Target, small ubiquitin-related modifier (residues cited without a prefix): MADEKPKEGVKTENNEHINLKVAGQDGSVVQFKIKRHTPLSKLMKAYCERQGLSMRQIRFRFDGQPINETDTPSQLEMEDEDTIDVFQQQTGGSAL

Starting antibody Fv (H: marks the heavy chain and L: the light, each numbered sequentially): VH: EVQLVQSGAEVKKPGASVKVSCKASGYTFEDWNMHWVRQAPGQGLEWIGYIIIEFEVKTYARKFQGRVTMTADTSTSTVYMELSSLRSEDTAVYYCARTLGEGITGLGYWGQGTLVTVSS VL: DVQVTQSPSSLSASVGDRVTITCRSSQSLRYYGGIDLLSWYLHKPGKAPQLLIYEASNRASGVPDRFSGSGSGTDFTLTISSLQPEDFATYYCQQAGSYPYTFGQGTKVEIK

Computed backbone of the complex, before any changes:
Amino acid sequence: MADEKPKEGVKTENNEHINLKVAGQDGSVVQFKIKRHTPLSKLMKAYCERQGLSMRQIRFRFDGQPINETDTPSQLEMEDEDTIDVFQQQTGGSAL
Amino acid sequence: EVQLVQSGAEVKKPGASVKVSCKASGYTFEDWNMHWVRQAPGQGLEWIGYIIIEFEVKTYARKFQGRVTMTADTSTSTVYMELSSLRSEDTAVYYCARTLGEGITGLGYWGQGTLVTVSS
Amino acid sequence: DVQVTQSPSSLSASVGDRVTITCRSSQSLRYYGGIDLLSWYLHKPGKAPQLLIYEASNRASGVPDRFSGSGSGTDFTLTISSLQPEDFATYYCQQAGSYPYTFGQGTKVEIK
């Protein structure tokens, strides 16, 4: 059987989970399989631990918007294969 | 009480695969990562890799990349480590291990170990 | 890969002796917040390893105060202030600053 090309990024077989990509500014990508109702703060903590990063030094965004501690994939209307972007936090006063 | 109970000893021929199980109890299974460590006879400890169970994120030592697969079954609170293309050098005791606490990388809880013997 | 090297590879000691084991990392293990990602383990034949020290200097719960860890960056030390009969074992350091996590080659502490 020839492989089919992926359809639009929602898997109909398992509505409870989606795959999210977490993309660093260095071009790295880590893929997380997450339930739609799981708080994204858990994903963010796991990412920081894996990458050796501090939550205080980075920010997570989806569609350019900050992700709040209690946000879930369902609440942000995330779909399979969506990307979360990681940025260094500006600390202010850095005009030195 | 945190407990990690592993499957029994295995004897394999070179070229075969082995799948070792680690059943966890006493904590919320999917909230914690699971590591695998082995010790070959007369050798030190060797880290194989780990799985972030909740998110199915796996990280393997380069030496094992392509030969090891870690999976988890949340319905039975069991982690599996499968090692393929076995060689005599893979003869070892294999341990599953969990970190001591949140934000700690130290491995505080260990399974009893599973002896895997690879011989002609 | 980050290498961690222990010294000595083995030693002989008597009960009551002060024992010092060193671990040197090929790269700094310093994490954000000034935390060093190095752990020490005790391992006896036929038993699972036992965590003694995490983050270079924190004793795991239930570990006697005769065990202490020190050091930072690349150089670390495990000290047993007064060796007890149950302390004859092999000791390992382990770095978690970089993948793959790696163990030192071990230090066997034997009764003199």
């Amino acid at each position: 059987m020839a492989d089919e090309k992926p359809k639009e990024g929602v898997k109909t077989e398992n509505n409870e989970h989606i795959n999210l990509k977490v993309a660093g500014q260095d071009g790295s990508v880590v893929q997380f399989k997450i339930k739609r109702h799981t708080p994204l703060s858990k994903l963010m903590k796991a990412y920081c631990e894996r990458q050796g990063l501090s939550m205080r030094q980075i920010r997570f965004r989806f569609d350019g918007q900050p992700i709040n501690e209690t946000d879930t994939p369902s609440q942000l209307e995330m779909e399979d294969e969506d990307t979360i972007d990681v940025f260094q936090q500006q600390t202010g006063g850095s005009a030195l | 009480e945190v407990q990690l109970v592993q499957s029994g000893a295995e004897v394999k021929k070179p070229g075969a695969s082995v799948k070792v199980s680690c059943k966890a109890s006493g904590y919320t299974f999917e909230d914690w990562n699971m590591h695998w460590v082995r010790q070959a006879p007369g050798q030190g400890l060797e880290w194989i890799g780990y799985i972030i169970i909740e998110f199915e994120v796996k990280t393997y030592a380069r030496k094992f990349q392509g030969r090891v697969t870690m999976t988890a079954d949340t319905s039975t609170s069991t982690v599996y480590m499968e090692l393929s293309s076995l060689r005599s050098e893979d003869t070892a005791v294999y341990y599953c291990a969990r970190t001591l606490g949140e934000g700690i990388t130290g491995l505080g809880y260990w399974g009893q170990g599973t002896l895997v013997t690879v011989s002609s | 890969d980050v290498q961690v090297t222990q010294s000595p590879s083995s030693l002989s000691a008597s009960v009551g002796d002060r024992v010092t084991i060193t671990c040197r990392s090929s790269q700094s293990l310093r994490y954000y917040g000034g935390i060093d990602l190095l752990s020490w383990y005790l391992h006896k034949p036929g038993k699972a390893p036992q965590l003694l020290i995490y983050e270079a200097s924190n004793r795991a719960s239930g570990v006697p105060d005769r065990f202490s860890g020190s050091g930072s960056g690349t150089d670390f030390t495990l000290t047993i202030s007064s060796l007890q009969p149950e302390d004859f074992a092999t000791y390992y350091c382990q770095q978690a600053g970089s993948y793959p996590y790696t163990f030192g080659q071990g230090t066997k502490v034997e009764i003199k």

All structures and effects on binding here are computed predictions, not measurements.

## Round 1

Q: Does H:E56D weaken the predicted interaction with the target?

A: Yes, severely. H:Glu56 in CDR-H2 lies against Lys33 and forms a salt bridge with it. Aspartate keeps the charge but yields no reliable bound structure, so charge alone is evidently not enough. The starting design remains the reference, the best design so far and the basis for the next replacement.

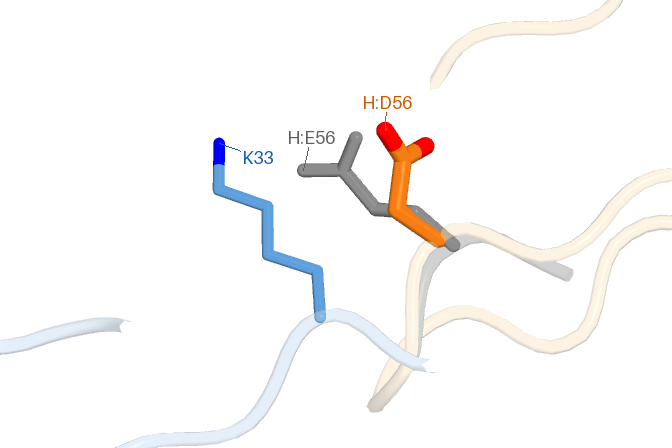
H:E56D beside Lys33, overlaid on the reference pose, with the old side chain gray, the new one orange and the target blue. These views use one predicted model apiece and draw its polar contacts as dashes; the discussion ignores those that don't recur across predictions.

## Round 2

Q: Does L:Y31H/L:Y32P hurt or help modelled binding?

A: It helps, and becomes the reference. In CDR-L1, L:Tyr31 rests on Gly52 and hydrogen-bonds to the Leu53 backbone, whereas histidine only grazes these residues and Ser54. L:Pro32 keeps its predecessor's contact with Ser54 and adds Gln57. Proline may steady the loop, but neither replacement can be credited alone.

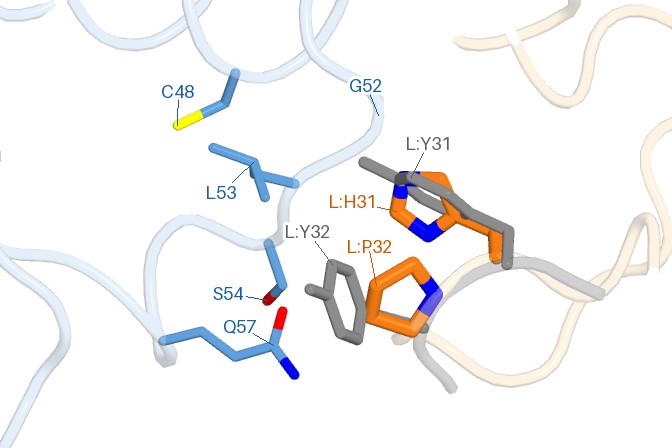
L:Y31H/L:Y32P near Gly52, Leu53, Ser54 and Gln57.

## Round 3

Q: What does H:T59W do to predicted affinity?

A: It lowers it sharply. H:Thr59 in CDR-H2 hydrogen-bonds to Arg50, and with tryptophan the binder cannot be placed reliably. The bulky ring probably fits poorly where a small polar group meets the arginine.

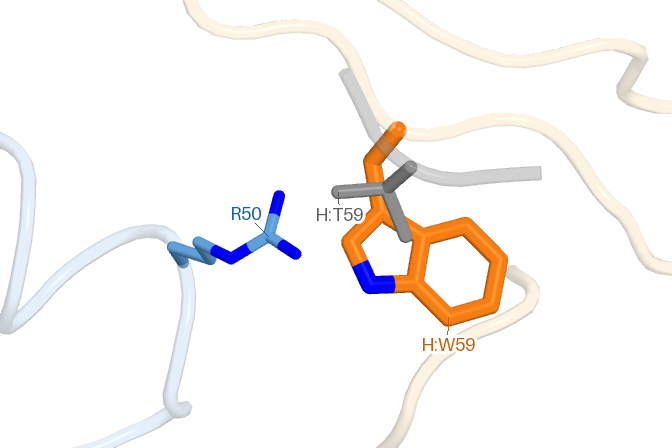
H:T59W beside Arg50.

## Round 4

Q: Is H:V57I expected to weaken the interaction?

A: Yes, greatly. H:Val57 in CDR-H2 sits against Val30 and Phe32, hydrophobic residues on a target strand. Isoleucine is only one carbon larger yet leaves the binding mode uncertain, which suggests little spare room.

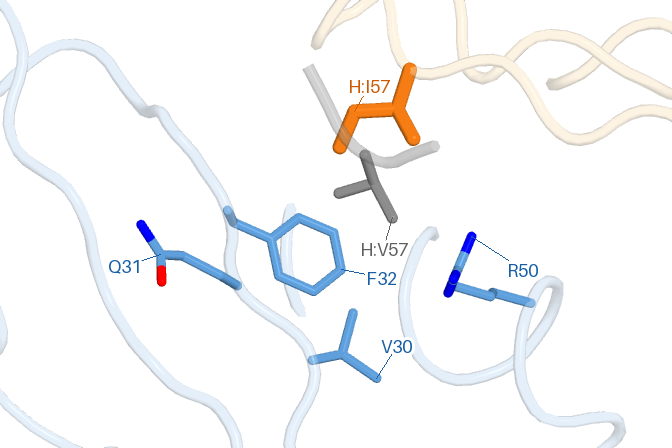
H:V57I with Val30, Gln31, Phe32 and Arg50.

## Round 5

Q: Does H:E54Q hurt or help predicted binding?

A: It hurts badly. H:Glu54 in CDR-H2 forms a salt bridge with Lys42 on the target's helix. Glutamine, similar in size but neutral, gives no dependable complex, so the negative charge appears to matter.

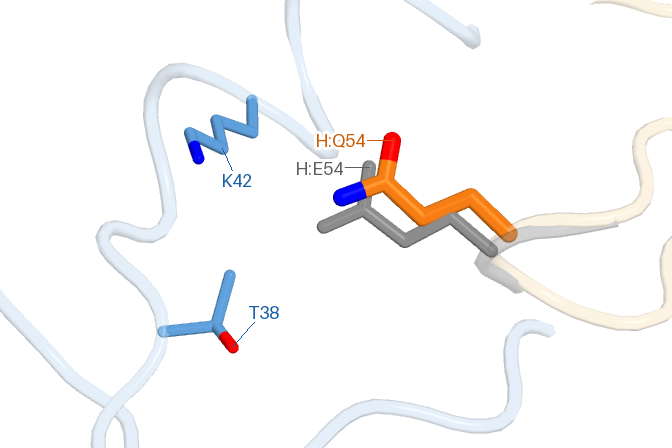
H:E54Q near Thr38 and Lys42.

## Round 6

Q: What does L:H31F do to computed affinity?

A: It lowers it. L:His31 brushes Gly52, Leu53 and Ser54, while phenylalanine settles against Gly52 alone. This loop may prefer a ring that can hydrogen-bond, as histidine and tyrosine can. The reference keeps histidine.

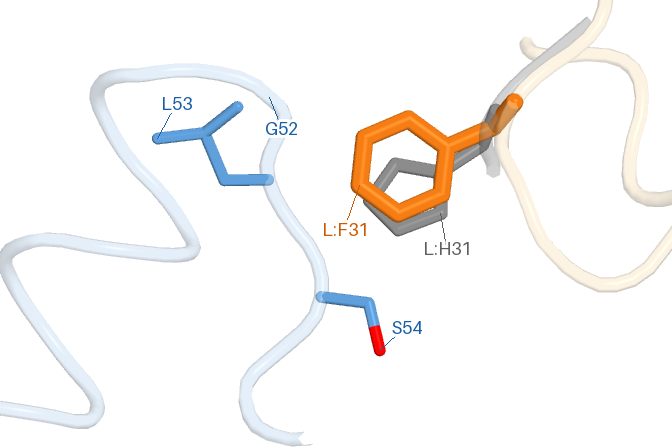
L:H31F beside Gly52, Leu53 and Ser54.

## Round 7

Q: Does H:K58P weaken the modelled interaction?

A: Yes, drastically. H:Lys58 only skims Arg50, so its own contact hardly explains why the proline variant lacks a reliable placement. Proline restricts the backbone and may distort CDR-H2 between two contact residues, H:Val57 and H:Thr59.

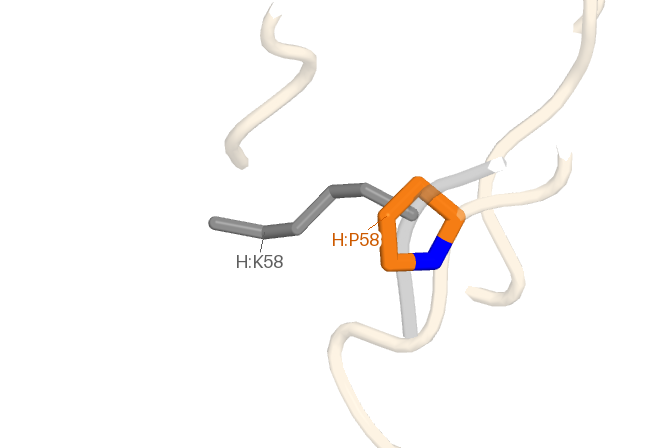
H:K58P, with no target residue close enough to draw.

## Round 8

Q: Is H:E54N predicted to hurt or help binding?

A: It hurts greatly. Asparagine is neutral and shorter than H:Glu54, so it cannot reproduce the salt bridge to Lys42, and no trustworthy complex emerges. Both amides therefore point to a need for the acid.

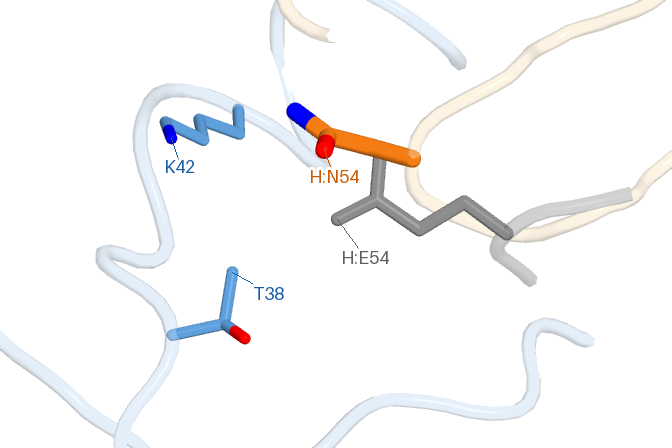
H:E54N near Thr38 and Lys42.

## Round 9

Q: What does L:L29A do to predicted affinity?

A: It raises it, and joins the reference. Neither leucine nor alanine at this CDR-L1 position makes a lasting target contact, but L:Pro32 gains contacts with Gly52 and Leu53. The effect is probably indirect, with the smaller side chain letting the loop settle differently.

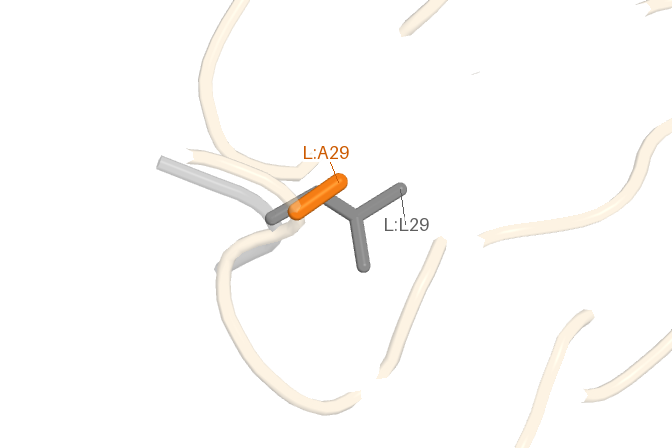
L:L29A, with no target residue close enough to draw.

## Round 10

Q: Does H:Y50R/H:F55L weaken the computed interaction?

A: Yes, severely. In CDR-H2, H:Tyr50 lightly touches Arg50, while H:Phe55 nestles among Phe32, Ile34, Lys42, Leu43 and Ala46 and shares a backbone hydrogen bond with Lys33. The variant has no reliable bound structure. The new arginine may repel Arg50 and leucine may underfill the groove between strand and helix, but this round cannot separate the two.

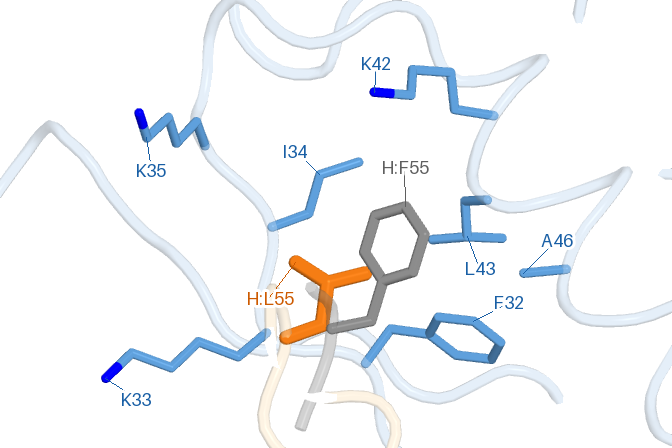
H:F55L from the paired replacements, overlaid on the reference pose near Phe32, Ile34, Lys42, Leu43 and Ala46.

## Round 11

Q: Does L:G33D hurt or help modelled binding?

A: It helps, and is carried into the reference. L:Gly33 in CDR-L1 has no steady partner, whereas aspartate touches and hydrogen-bonds to Ser54 and forms a salt bridge with Arg56. L:His31 also gains contact with Ser54 and a hydrogen bond to the Leu53 backbone. These gains seem to outweigh the lost packing of H:Thr59 against Arg50 and of L:Pro32 against Gln57.

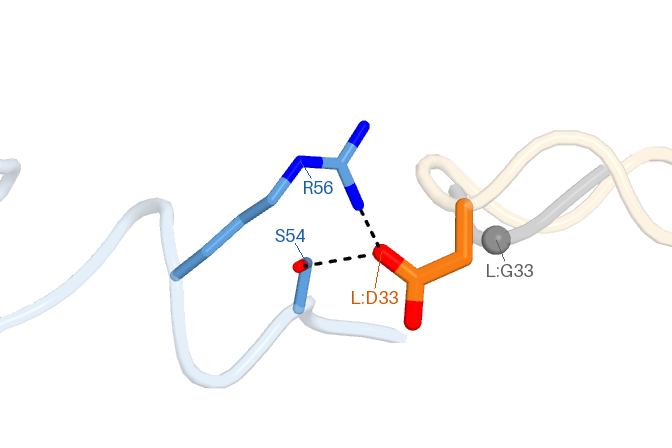
L:G33D with Ser54 and Arg56.

## Round 12

Q: What does H:F55Q/H:T59D do to expected affinity?

A: It lowers it steeply. Polar glutamine replaces the ring in the largely hydrophobic groove, and aspartate replaces the threonine that hydrogen-bonds to Arg50. Although an acid could in principle pair with arginine, the binder finds no convincing position. Either replacement, or both, could be responsible.

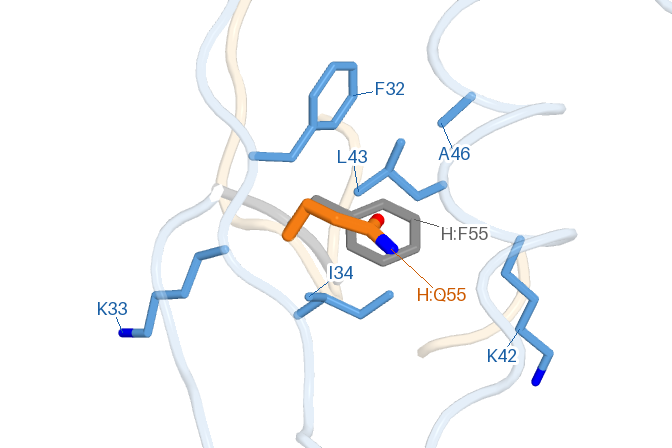
H:F55Q from the paired replacements, near Phe32, Ile34, Lys42, Leu43 and Ala46.

## Round 13

Q: Does H:F55L alone weaken the predicted interaction?

A: Yes, greatly. Even with H:Tyr50 intact, leucine leaves the complex uncertain. Hydrophobicity seems insufficient here: spanning the groove from Phe32 to Ala46 probably takes phenylalanine's larger, flat ring.

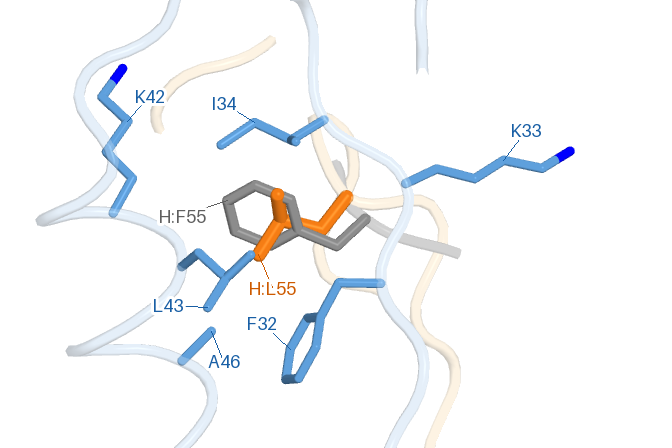
H:F55L among Phe32, Ile34, Lys42, Leu43 and Ala46.

## Round 14

Q: Does H:E56V hurt or help computed binding?

A: Neither: it performs about the same, and the reference stands. Valine gives up the salt bridge but still lies against Lys33. Given the large loss with aspartate, nonpolar contact or backbone preference may matter more here than charge.

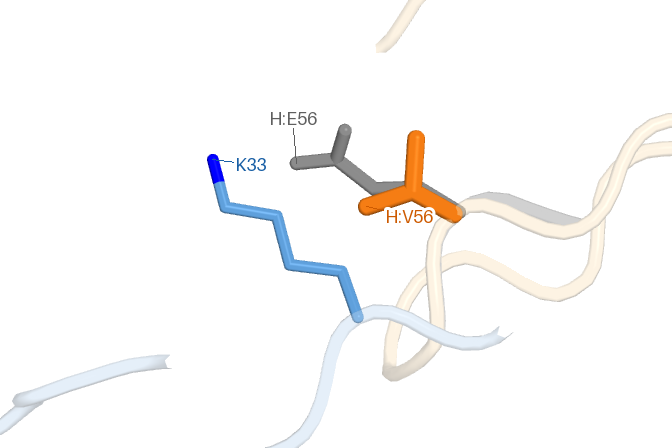
H:E56V beside Lys33.

## Round 15

Q: What does H:F55M do to predicted affinity?

A: It lowers it sharply. Methionine keeps the backbone hydrogen bond to Lys33 and the contacts with Phe32, Ile34, Lys42 and Leu43, but loses Ala46. A new hydrogen bond from H:Asn33 to Glu49 does not compensate. A flexible chain probably fills the groove less well than a rigid ring.

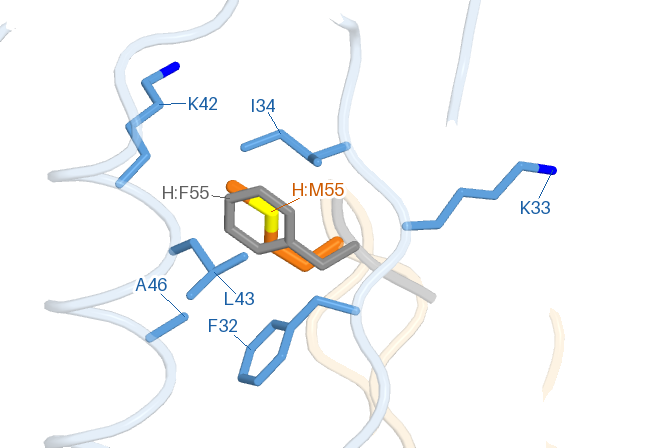
H:F55M among Phe32, Lys33, Ile34, Lys42, Leu43 and Ala46.

## Round 16

Q: Is H:F55M/L:D33Q expected to weaken the interaction?

A: Yes, severely, and no reliable complex results. Besides losing the ring in the groove, the binder loses the acid that engages Ser54 and Arg56. Methionine is already very costly alone, so glutamine's share is unknown.

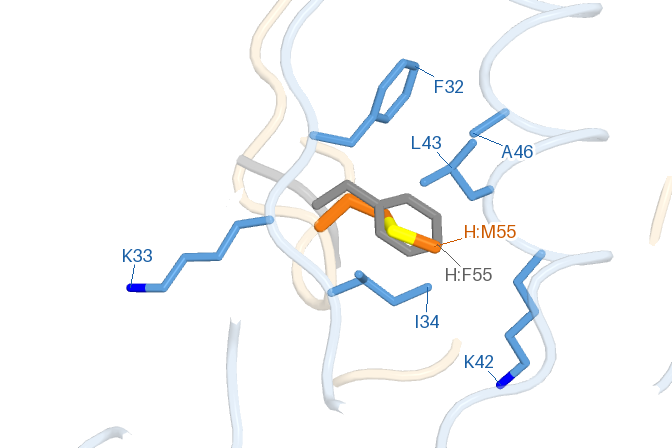
H:F55M from the paired replacements, near Phe32, Ile34, Lys42, Leu43 and Ala46.

## Round 17

Q: Does H:T59F/L:D33Y hurt or help predicted binding?

A: It hurts badly. Large aromatics replace H:Thr59, the partner of Arg50, and L:Asp33, the partner of Ser54 and Arg56, leaving the binder's placement in doubt. Crowding or lost polar bonds at either site could account for this.

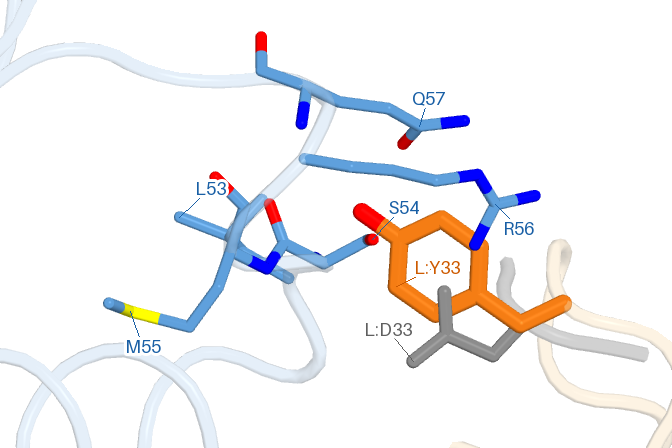
L:D33Y from the paired replacements, overlaid on the reference pose near Leu53, Ser54, Arg56 and Gln57.

## Round 18

Q: What does L:G97R do to modelled affinity?

A: It raises it, and enters the reference. L:Gly97 in CDR-L3 makes no persistent target contact, while arginine hydrogen-bonds to the Gly52 backbone. Its long reach and ability to donate hydrogen bonds probably suit the carbonyl on this loop.

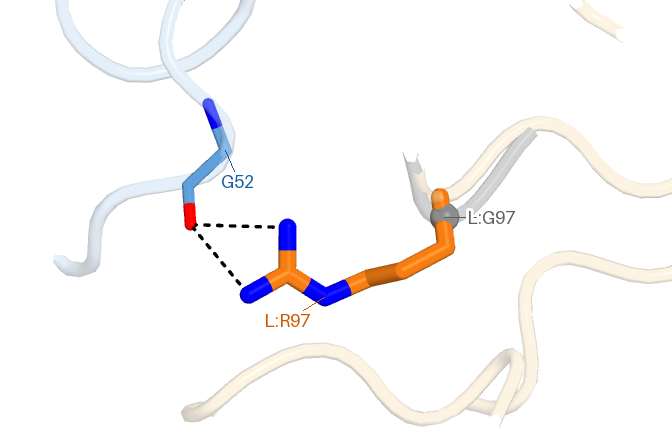
L:G97R beside Gly52.

## What this target wants

The best design carries L:L29A/L:Y31H/L:Y32P/L:G33D/L:G97R and is predicted to bind far better than the start, with a confidently modelled interface.

Its sequence: VH: EVQLVQSGAEVKKPGASVKVSCKASGYTFEDWNMHWVRQAPGQGLEWIGYIIIEFEVKTYARKFQGRVTMTADTSTSTVYMELSSLRSEDTAVYYCARTLGEGITGLGYWGQGTLVTVSS VL: DVQVTQSPSSLSASVGDRVTITCRSSQSARHPDGIDLLSWYLHKPGKAPQLLIYEASNRASGVPDRFSGSGSGTDFTLTISSLQPEDFATYYCQQARSYPYTFGQGTKVEIK

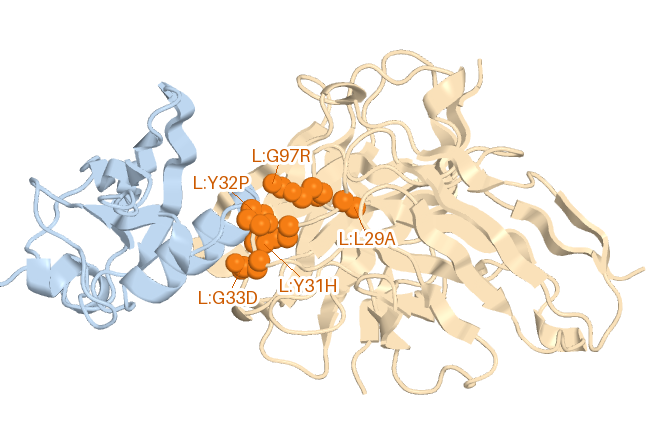
The whole final complex, with the target pale blue, the binder pale orange and side chains that differ from the start as orange spheres.

The predictions favor a CDR-H2 closely fitted to the target's strand and helix: aromatic H:Phe55 in the groove, compact H:Val57 against Val30 and Phe32, acidic H:Glu54 facing Lys42, and small, polar H:Thr59 at Arg50. Against Lys33, H:Glu56 can give way to valine but not aspartate. H:Ile52 and L:Tyr99 also contact Arg50, and H:Glu102 pairs with Lys45, though no round tests them.

The predicted gains come from the light chain, around the target's Gly52 to Ser54 loop. They favor hydrogen-bonding side chains at L:His31, L:Asp33 and L:Arg97, alongside L:Ala29 and L:Pro32, which may shape CDR-L1. In the final model L:Asp33 keeps its bond to Ser54 but not its salt bridge to Arg56.

The predictions argue against replacing the H:Phe55 ring with a nonaromatic chain, neutralizing H:Glu54, enlarging H:Val57 or H:Thr59, exchanging H:Lys58 for proline, or exchanging L:His31 for phenylalanine.